Mutating a minibinder against a Rhodothermales peptidyl-prolyl cis-trans isomerase

Our target was this isomerase: MRKSLFLLPLLLLFAACDATDSDVASANSTVTVNYTGTLEDGTVFDQAQGATFNLAQTIPGFRDGVAGMRIGEQRTFVVPPEQGYGAQGVPGTIPPNATLTFEVELVDVL

We started from this 72-residue minibinder: QNEMLEFRNFMKEVMEIIEEAVEKGEFTEEVLEELIKLFKKHGFPNFSEEQFKKVIEKMKEKAEKKLEEKKQ

Co-folded model of the target and the binder:
Amino acid sequence: MRKSLFLLPLLLLFAACDATDSDVASANSTVTVNYTGTLEDGTVFDQAQGATFNLAQTIPGFRDGVAGMRIGEQRTFVVPPEQGYGAQGVPGTIPPNATLTFEVELVDVL
Amino acid sequence: QNEMLEFRNFMKEVMEIIEEAVEKGEFTEEVLEELIKLFKKHGFPNFSEEQFKKVIEKMKEKAEKKLEEKKQ
């Protein structure tokens, strides 16, 4: 019968390095945020509280805007269409070539 | 297709499943297998099953901490 191993030494070296980075989002972090997204005319096209994103799965402008945030930080940033939804937009929601403004609060880094 | 919103909606569903299971004391391997099955059915480019499992573990830990705070 296999039992738990007593030898897991390798992870300890790198676990100490991770402790100082846990409060800061990176470009591939999974994060929890509160956010509001608005179009140039002030229309809210999206908002949520406690939303979970992996930043690599987001539009480049959102990823780049959130990377480097600390837990509890609020940030407002502008996403040009080439870093957003481009010429296609999102039918019914985001028009073609839209510039987006995001207001984001970083709640957690998972 | 809007991958950003699809990912958010998917992870909202995952978090609800995890929180419910932890509150009932029923977060078992069966629940983990169901979550991985949901992940495989959905499919997200550039987000691996290994990454998803790590997120589940962190979400579970946070749900357990939240539950323990309620018991004080």

Let us look at the site. The binder's first helix laid Met4, Phe7, Arg8 and Met11 against the target, around its Thr52, Phe53 and Gln57. A binder loop reached target Asn54 and Gln57, while the third helix met target Thr30, Thr52, Asp108 and Leu110.

Every structure and binding effect you will meet here was computed, not measured. Each mutant was made from, and compared with, the best design so far, which we call the reference. All mutations were in the binder.

We began with p.Glu3Pro, which was predicted to be favorable for binding. Glu3 had only grazed target Gln57, and proline made no lasting contact. Proline often suits the start of a helix, so the benefit may have been structural. This became the reference.

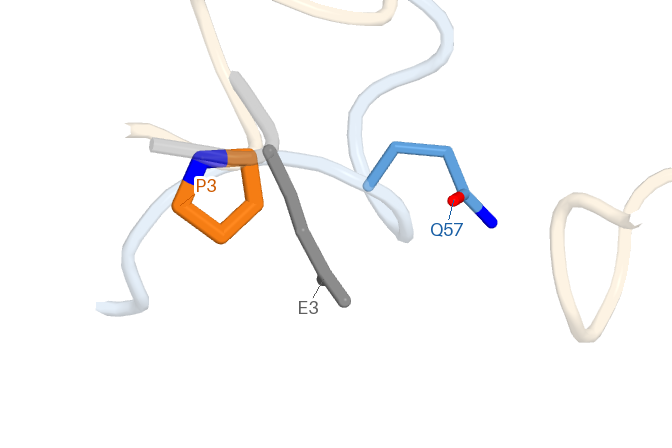
The p.Glu3Pro mutation near target Gln57, with the old side chain gray, the new one orange and target residues blue. Dashes in these pictures mark polar contacts in a single prediction; the text counts only contacts that most of the models share.

With p.Arg8Tyr, predicted binding went down sharply, and no reliable pose emerged. Arg8 had formed a salt bridge with target Asp46, hydrogen-bonded to Tyr35 and lain against Ala48, Ala51 and Phe53. Tyrosine can pack and hydrogen-bond, but it has no positive charge, which probably mattered beside that aspartate.

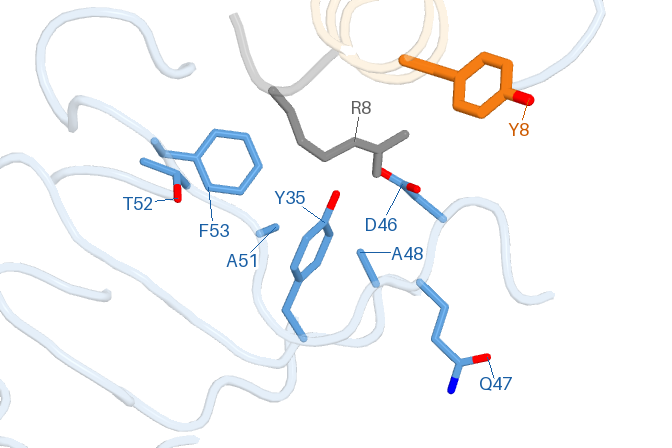
The p.Arg8Tyr mutation, overlaid on the reference pose, near target Tyr35, Asp46 and Phe53.

There was reason to expect that p.Pro3Leu/p.Arg8Tyr would make binding much weaker. Pro3 had no steady target contact to lose. Tyr8 alone had already unsettled the complex, and leucine did not rescue it.

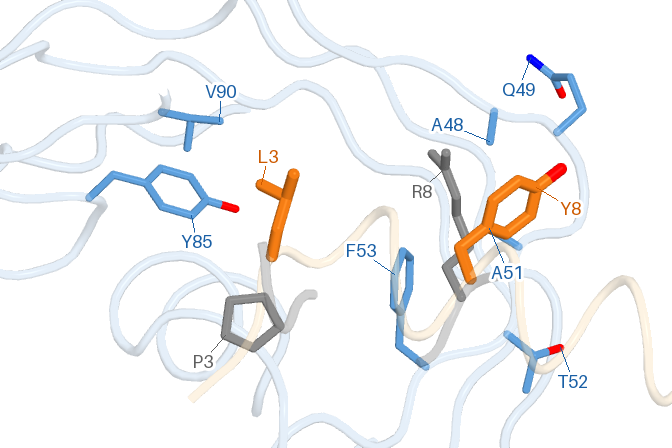
The p.Pro3Leu/p.Arg8Tyr mutations with target Ala51, Phe53 and Tyr85.

It seemed that p.Asn46Leu/p.Val55Tyr left modelled affinity far lower, with no dependable pose. Binder Asn46 had brushed target Gln57, and Val55 had rested on target Thr30. Tyrosine may have been too bulky there, but we could not separate the two mutations.

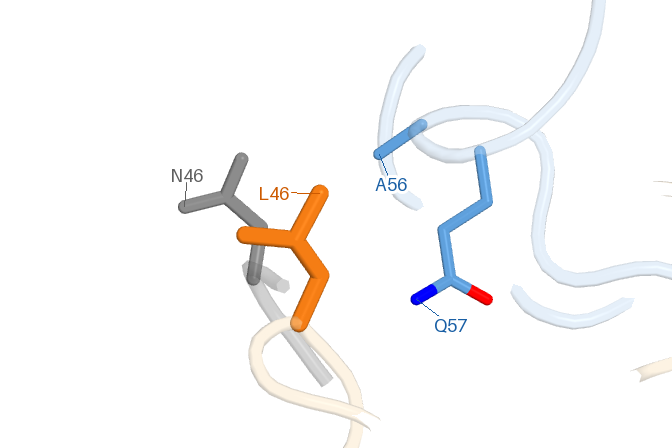
The p.Asn46Leu mutation beside target Ala56 and Gln57.

Should p.Asn46Asp/p.Gln51Glu be adopted, the prediction said, the target would be held more tightly. Binder Asp46 skimmed target Gln57 just as asparagine had, while Glu51 gave up a faint touch on target Asn54. Both amides became acids, but the contacts did not explain the gain. We carried both forward.

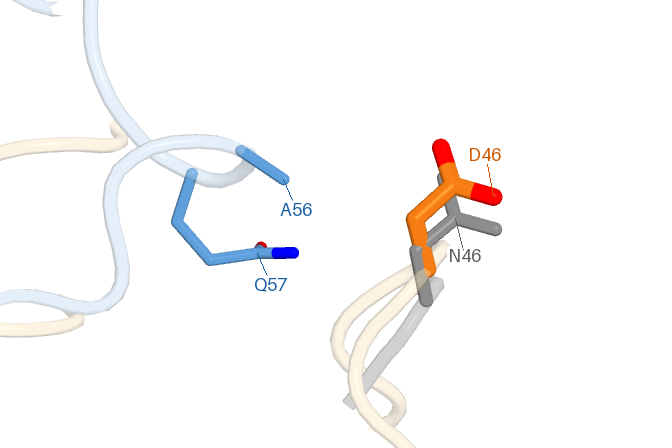
The p.Asn46Asp mutation beside target Ala56 and Gln57.

In our computational screen, p.Asn2Met/p.Met4Leu was predicted to weaken binding greatly, leaving the pose uncertain. Asn2 had hydrogen-bonded to target Tyr85, and Met4 had nestled among target Phe53, Thr58, Ile59 and Phe62. Losing the polar group or branching the hydrophobic side chain could each have been responsible.

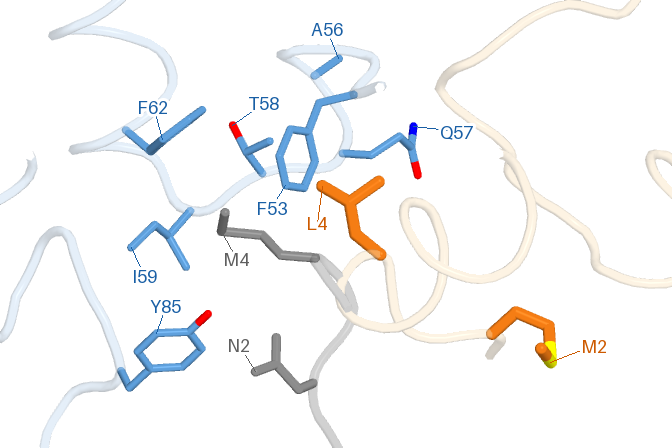
The p.Asn2Met/p.Met4Leu mutations, overlaid on the reference pose, near target Phe53, Phe62 and Tyr85.

The pair p.Glu19Lys/p.Lys37Glu was computed to be highly unfavorable for binding. Neither original residue had steadily touched the target, yet no convincing pose remained. The contacts offered no explanation, though reversing charges can disturb a binder's own helices.

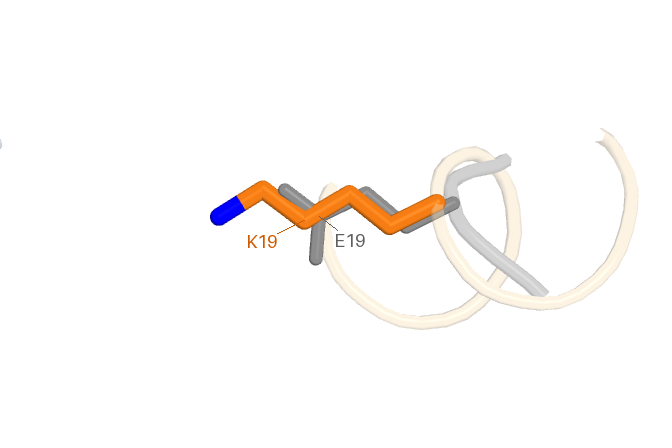
The p.Glu19Lys mutation, overlaid on the reference pose, with no target residue close enough to draw.

What happened to predicted binding with p.Met4Val was that it fell steeply, and the pose became unreliable. Here position 4 changed alone. Valine is hydrophobic but short and branched, so it presumably could not follow methionine's flexible reach toward target Phe53, Ile59 and Phe62.

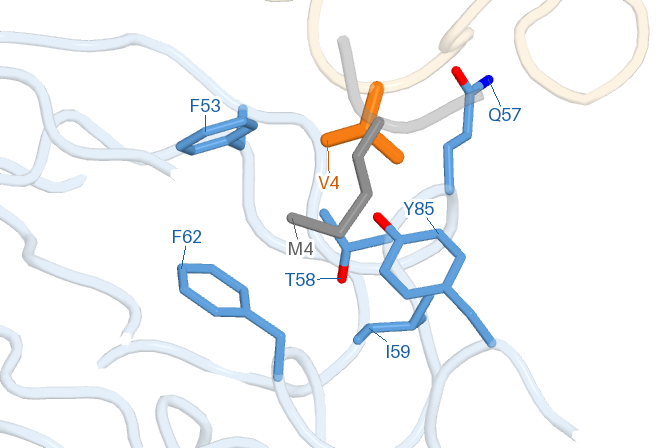
The p.Met4Val mutation facing target Phe53, Thr58, Ile59 and Phe62.

We had reason to expect much weaker binding from p.Phe44Tyr/p.Glu51Gln, which gave no trustworthy pose. Phe44 had only grazed target Gln57, and Glu51 had no regular partner on the target. Adding a hydroxyl and undoing an earlier mutation looked modest, and the contacts did not account for the damage.

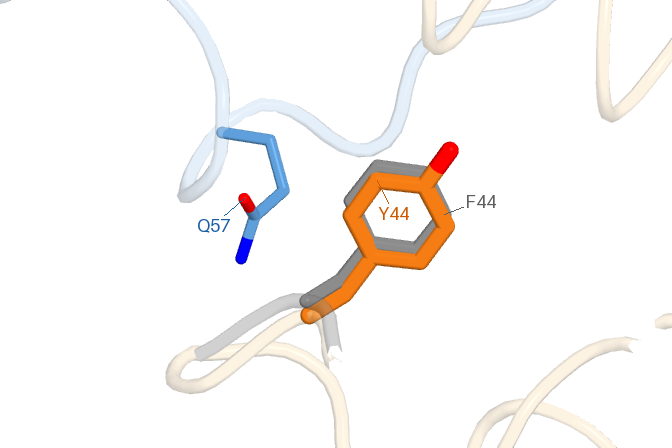
The p.Phe44Tyr mutation near target Gln57.

It appeared that p.Phe44Leu/p.Asp46Gly left predicted affinity lower. Leu44 lost the light touch on target Gln57, although the Gly46 backbone now hydrogen-bonded to that residue. Elsewhere, binder Phe7 gained target Thr52, and Met4 slipped off target Ile59. Perhaps a smaller side chain and a flexible glycine loosened the loop.

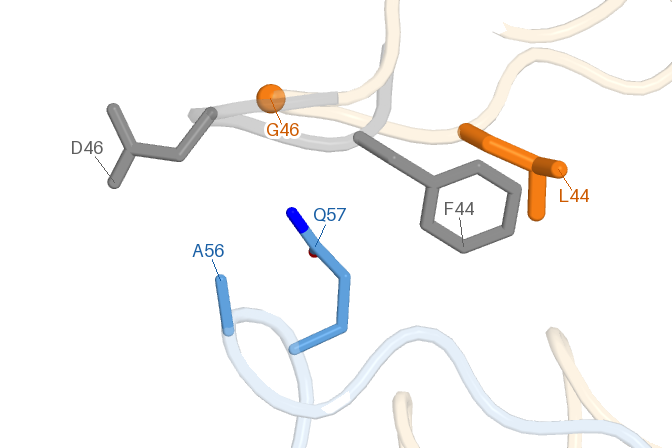
The p.Phe44Leu/p.Asp46Gly mutations beside target Ala56 and Gln57.

Were p.Phe44Trp/p.Val55Ala adopted, the target was expected to be held far more weakly, and we obtained no firm pose. Alanine may have been too small to replace valine against target Thr30, or tryptophan may have crowded the loop near target Gln57.

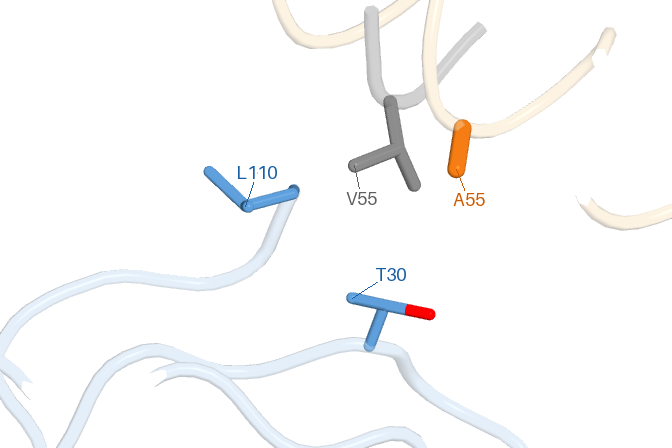
The p.Val55Ala mutation opposite target Thr30 and Leu110.

Our screen predicted that p.Asn2Asp/p.Asn9Asp would strengthen binding. Asp2 preserved the hydrogen bond and packing with target Tyr85, position 9 still lacked a steady contact, and Met4 lost target Ile59. A carboxylate can accept a strong hydrogen bond from tyrosine and stabilize the start of a helix, though neither mutation was tested alone. The pair joined the reference.

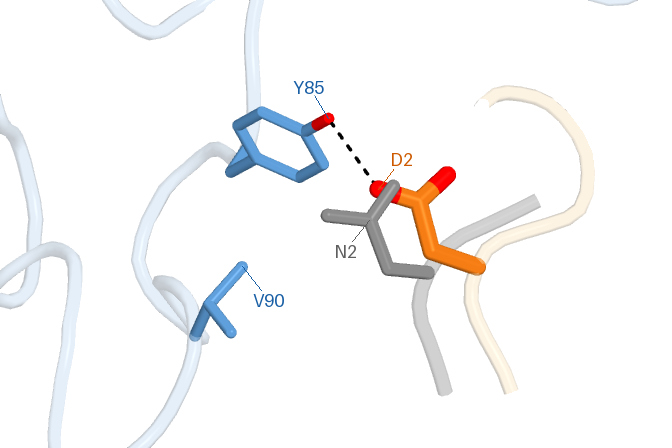
The p.Asn2Asp mutation near target Tyr85 and Val90.

The combination p.Val55Asp/p.Lys58Glu was predicted to be very unfavorable for binding, with no secure pose. Val55 had packed against target Thr30 and Leu110, and Lys58 against Leu110. Two acids were plausibly a poor match for that leucine, with the target's own Asp108 nearby.

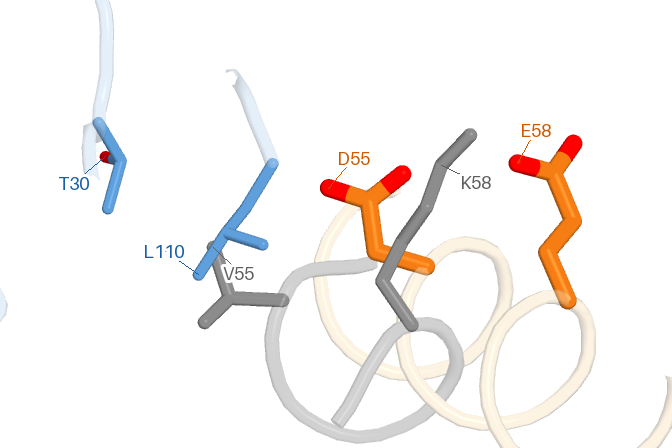
The p.Val55Asp/p.Lys58Glu mutations, overlaid on the reference pose, opposite target Thr30 and Leu110.

With p.Met4Gln/p.Leu5Glu, computed binding dropped a long way, and the pose was unresolved. Met4 had packed against target Phe53, Thr58 and Phe62, with a backbone hydrogen bond to Gln57, while Leu5 had brushed target Asp46. Glutamine has roughly methionine's length but a polar tip, and glutamate might repel that aspartate. Either could have hurt.

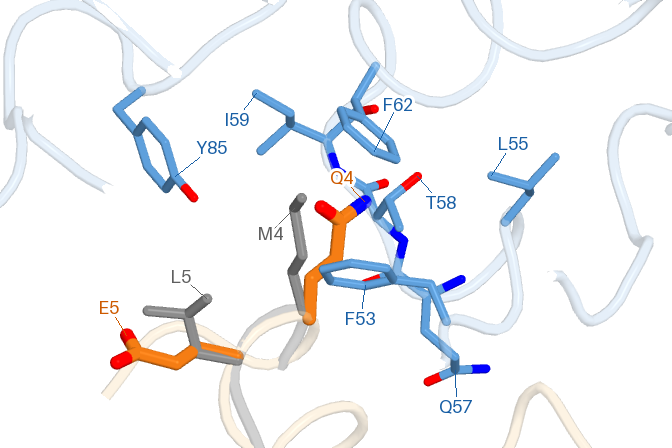
The p.Met4Gln/p.Leu5Glu mutations, overlaid on the reference pose, near target Phe53, Thr58 and Phe62.

There was reason to expect that p.Met15Arg would make binding neither appreciably stronger nor weaker. Arginine hydrogen-bonded to target Thr52, where methionine had made no steady contact, but binder Lys62 lost its packing on target Asp108 and Leu110. Gain and loss may have cancelled, and we kept the reference.

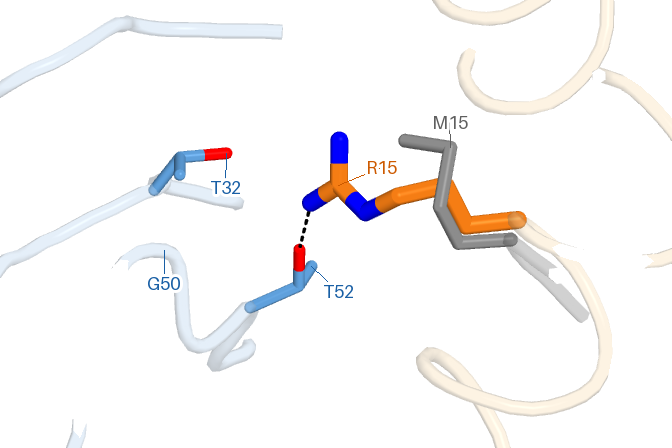
The p.Met15Arg mutation near target Thr32, Gly50 and Thr52.

It seemed that p.Asp2Lys/p.Phe44Trp left modelled affinity lower. Lys2 lost the hydrogen bond to target Tyr85 and scarcely reached it, whereas Trp44 settled against target Gln57. Binder Met4 regained target Ile59, and Met59 lost target Leu110. The missing hydrogen bond was a plausible cause. Tryptophan could evidently be accommodated here, which cast some suspicion on Ala55 in the earlier pair.

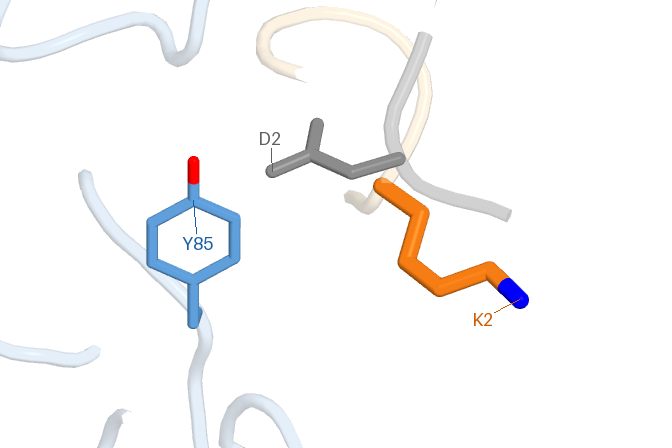
The p.Asp2Lys mutation beside target Tyr85.

Should p.Phe7Ser/p.Lys58Phe be adopted, the target would be held much more weakly, according to a prediction that found no clear pose. Phe7 had spread across target Thr52, Phe53, Asn54 and Gln57, a surface serine could hardly cover. However, Lys58 on target Leu110 changed too, so the cause remained uncertain.

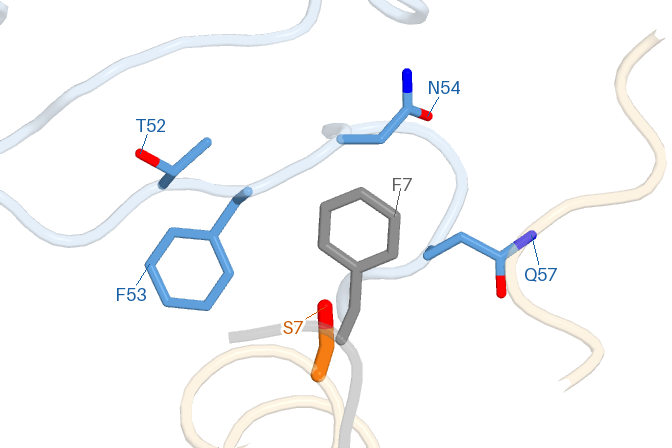
The p.Phe7Ser mutation facing target Thr52, Phe53, Asn54 and Gln57.

In our screen, p.Phe39Leu/p.Gly43Lys was predicted to strengthen binding. Neither position, one in the second helix and one in the following loop, steadily touched the target before or after. We could only guess at an effect on the binder's own fold. This mutant became the reference.

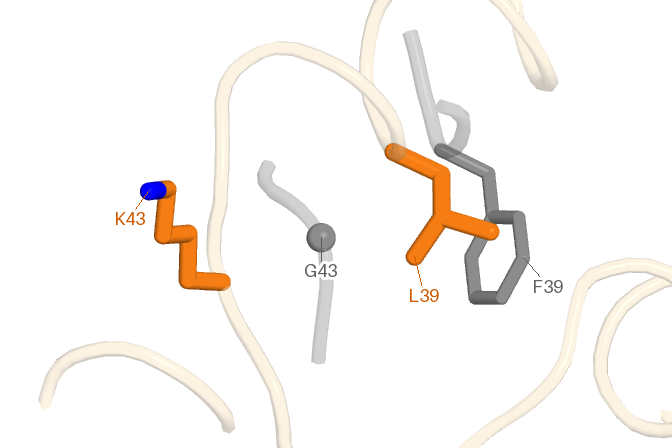
The p.Phe39Leu/p.Gly43Lys mutations, with no target residue close enough to draw.

The mutation p.Phe47Leu was computed to be strongly unfavorable for binding. Phenylalanine had lain against target Asn54, which leucine hardly reached. New packing of binder Pro45 on target Gln57, and of Val55 on target Leu110, did not compensate. The broad aromatic ring probably supported this part of the interface.

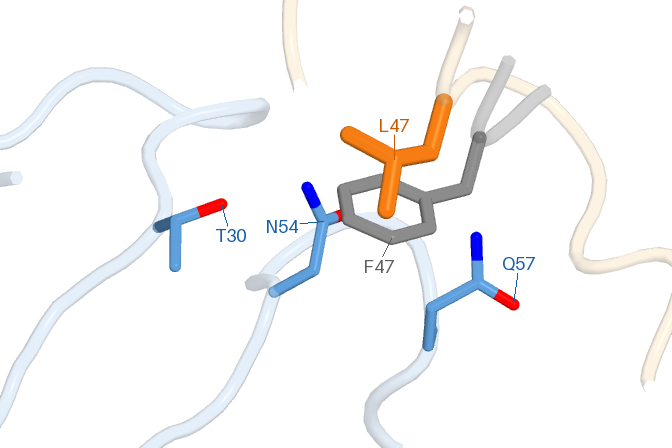
The p.Phe47Leu mutation near target Thr30, Asn54 and Gln57.

That left p.Asn2Asp/p.Glu3Pro/p.Asn9Asp/p.Phe39Leu/p.Gly43Lys/p.Asn46Asp/p.Gln51Glu as our best design, predicted to bind far better than the start, with a confidently modelled interface.

Here is its sequence: QDPMLEFRDFMKEVMEIIEEAVEKGEFTEEVLEELIKLLKKHKFPDFSEEEFKKVIEKMKEKAEKKLEEKKQ

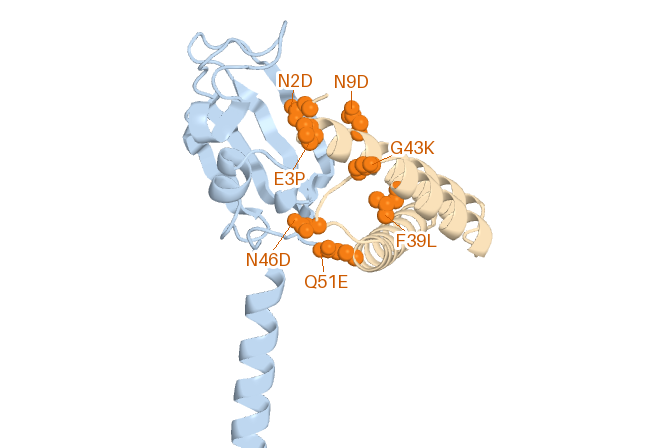
The whole final complex, with the target pale blue, the binder pale orange and side chains that differ from the start as orange spheres.

So what did this target want? Above all, the predictions favored keeping three binder residues, each costly to replace on its own. They were flexible, hydrophobic Met4 against target Phe53, Thr58, Ile59 and Phe62, positive Arg8 at target Asp46 and Tyr35, and aromatic Phe47 on target Asn54.

On the weaker evidence of paired mutations, they favored a hydrogen-bond acceptor such as Asp2 beside target Tyr85, a large ring at binder position 7, and compact, nonpolar Val55 with long-chained Lys58 by target Thr30 and Leu110. Binder Met11 on target Thr52, the Pro45 backbone bond to target Gln57 and the Lys62 salt bridge to target Asp108 completed the interface, but went untested.

The predictions argued against shortening the main hydrophobic side chains, removing the charge at position 8, or placing a pair of acids beside target Leu110. Every mutant that replaced binder Phe44 also fared worse, though it never changed alone. The predicted gains came from the rim of the interface and beyond, with the central residues left in place.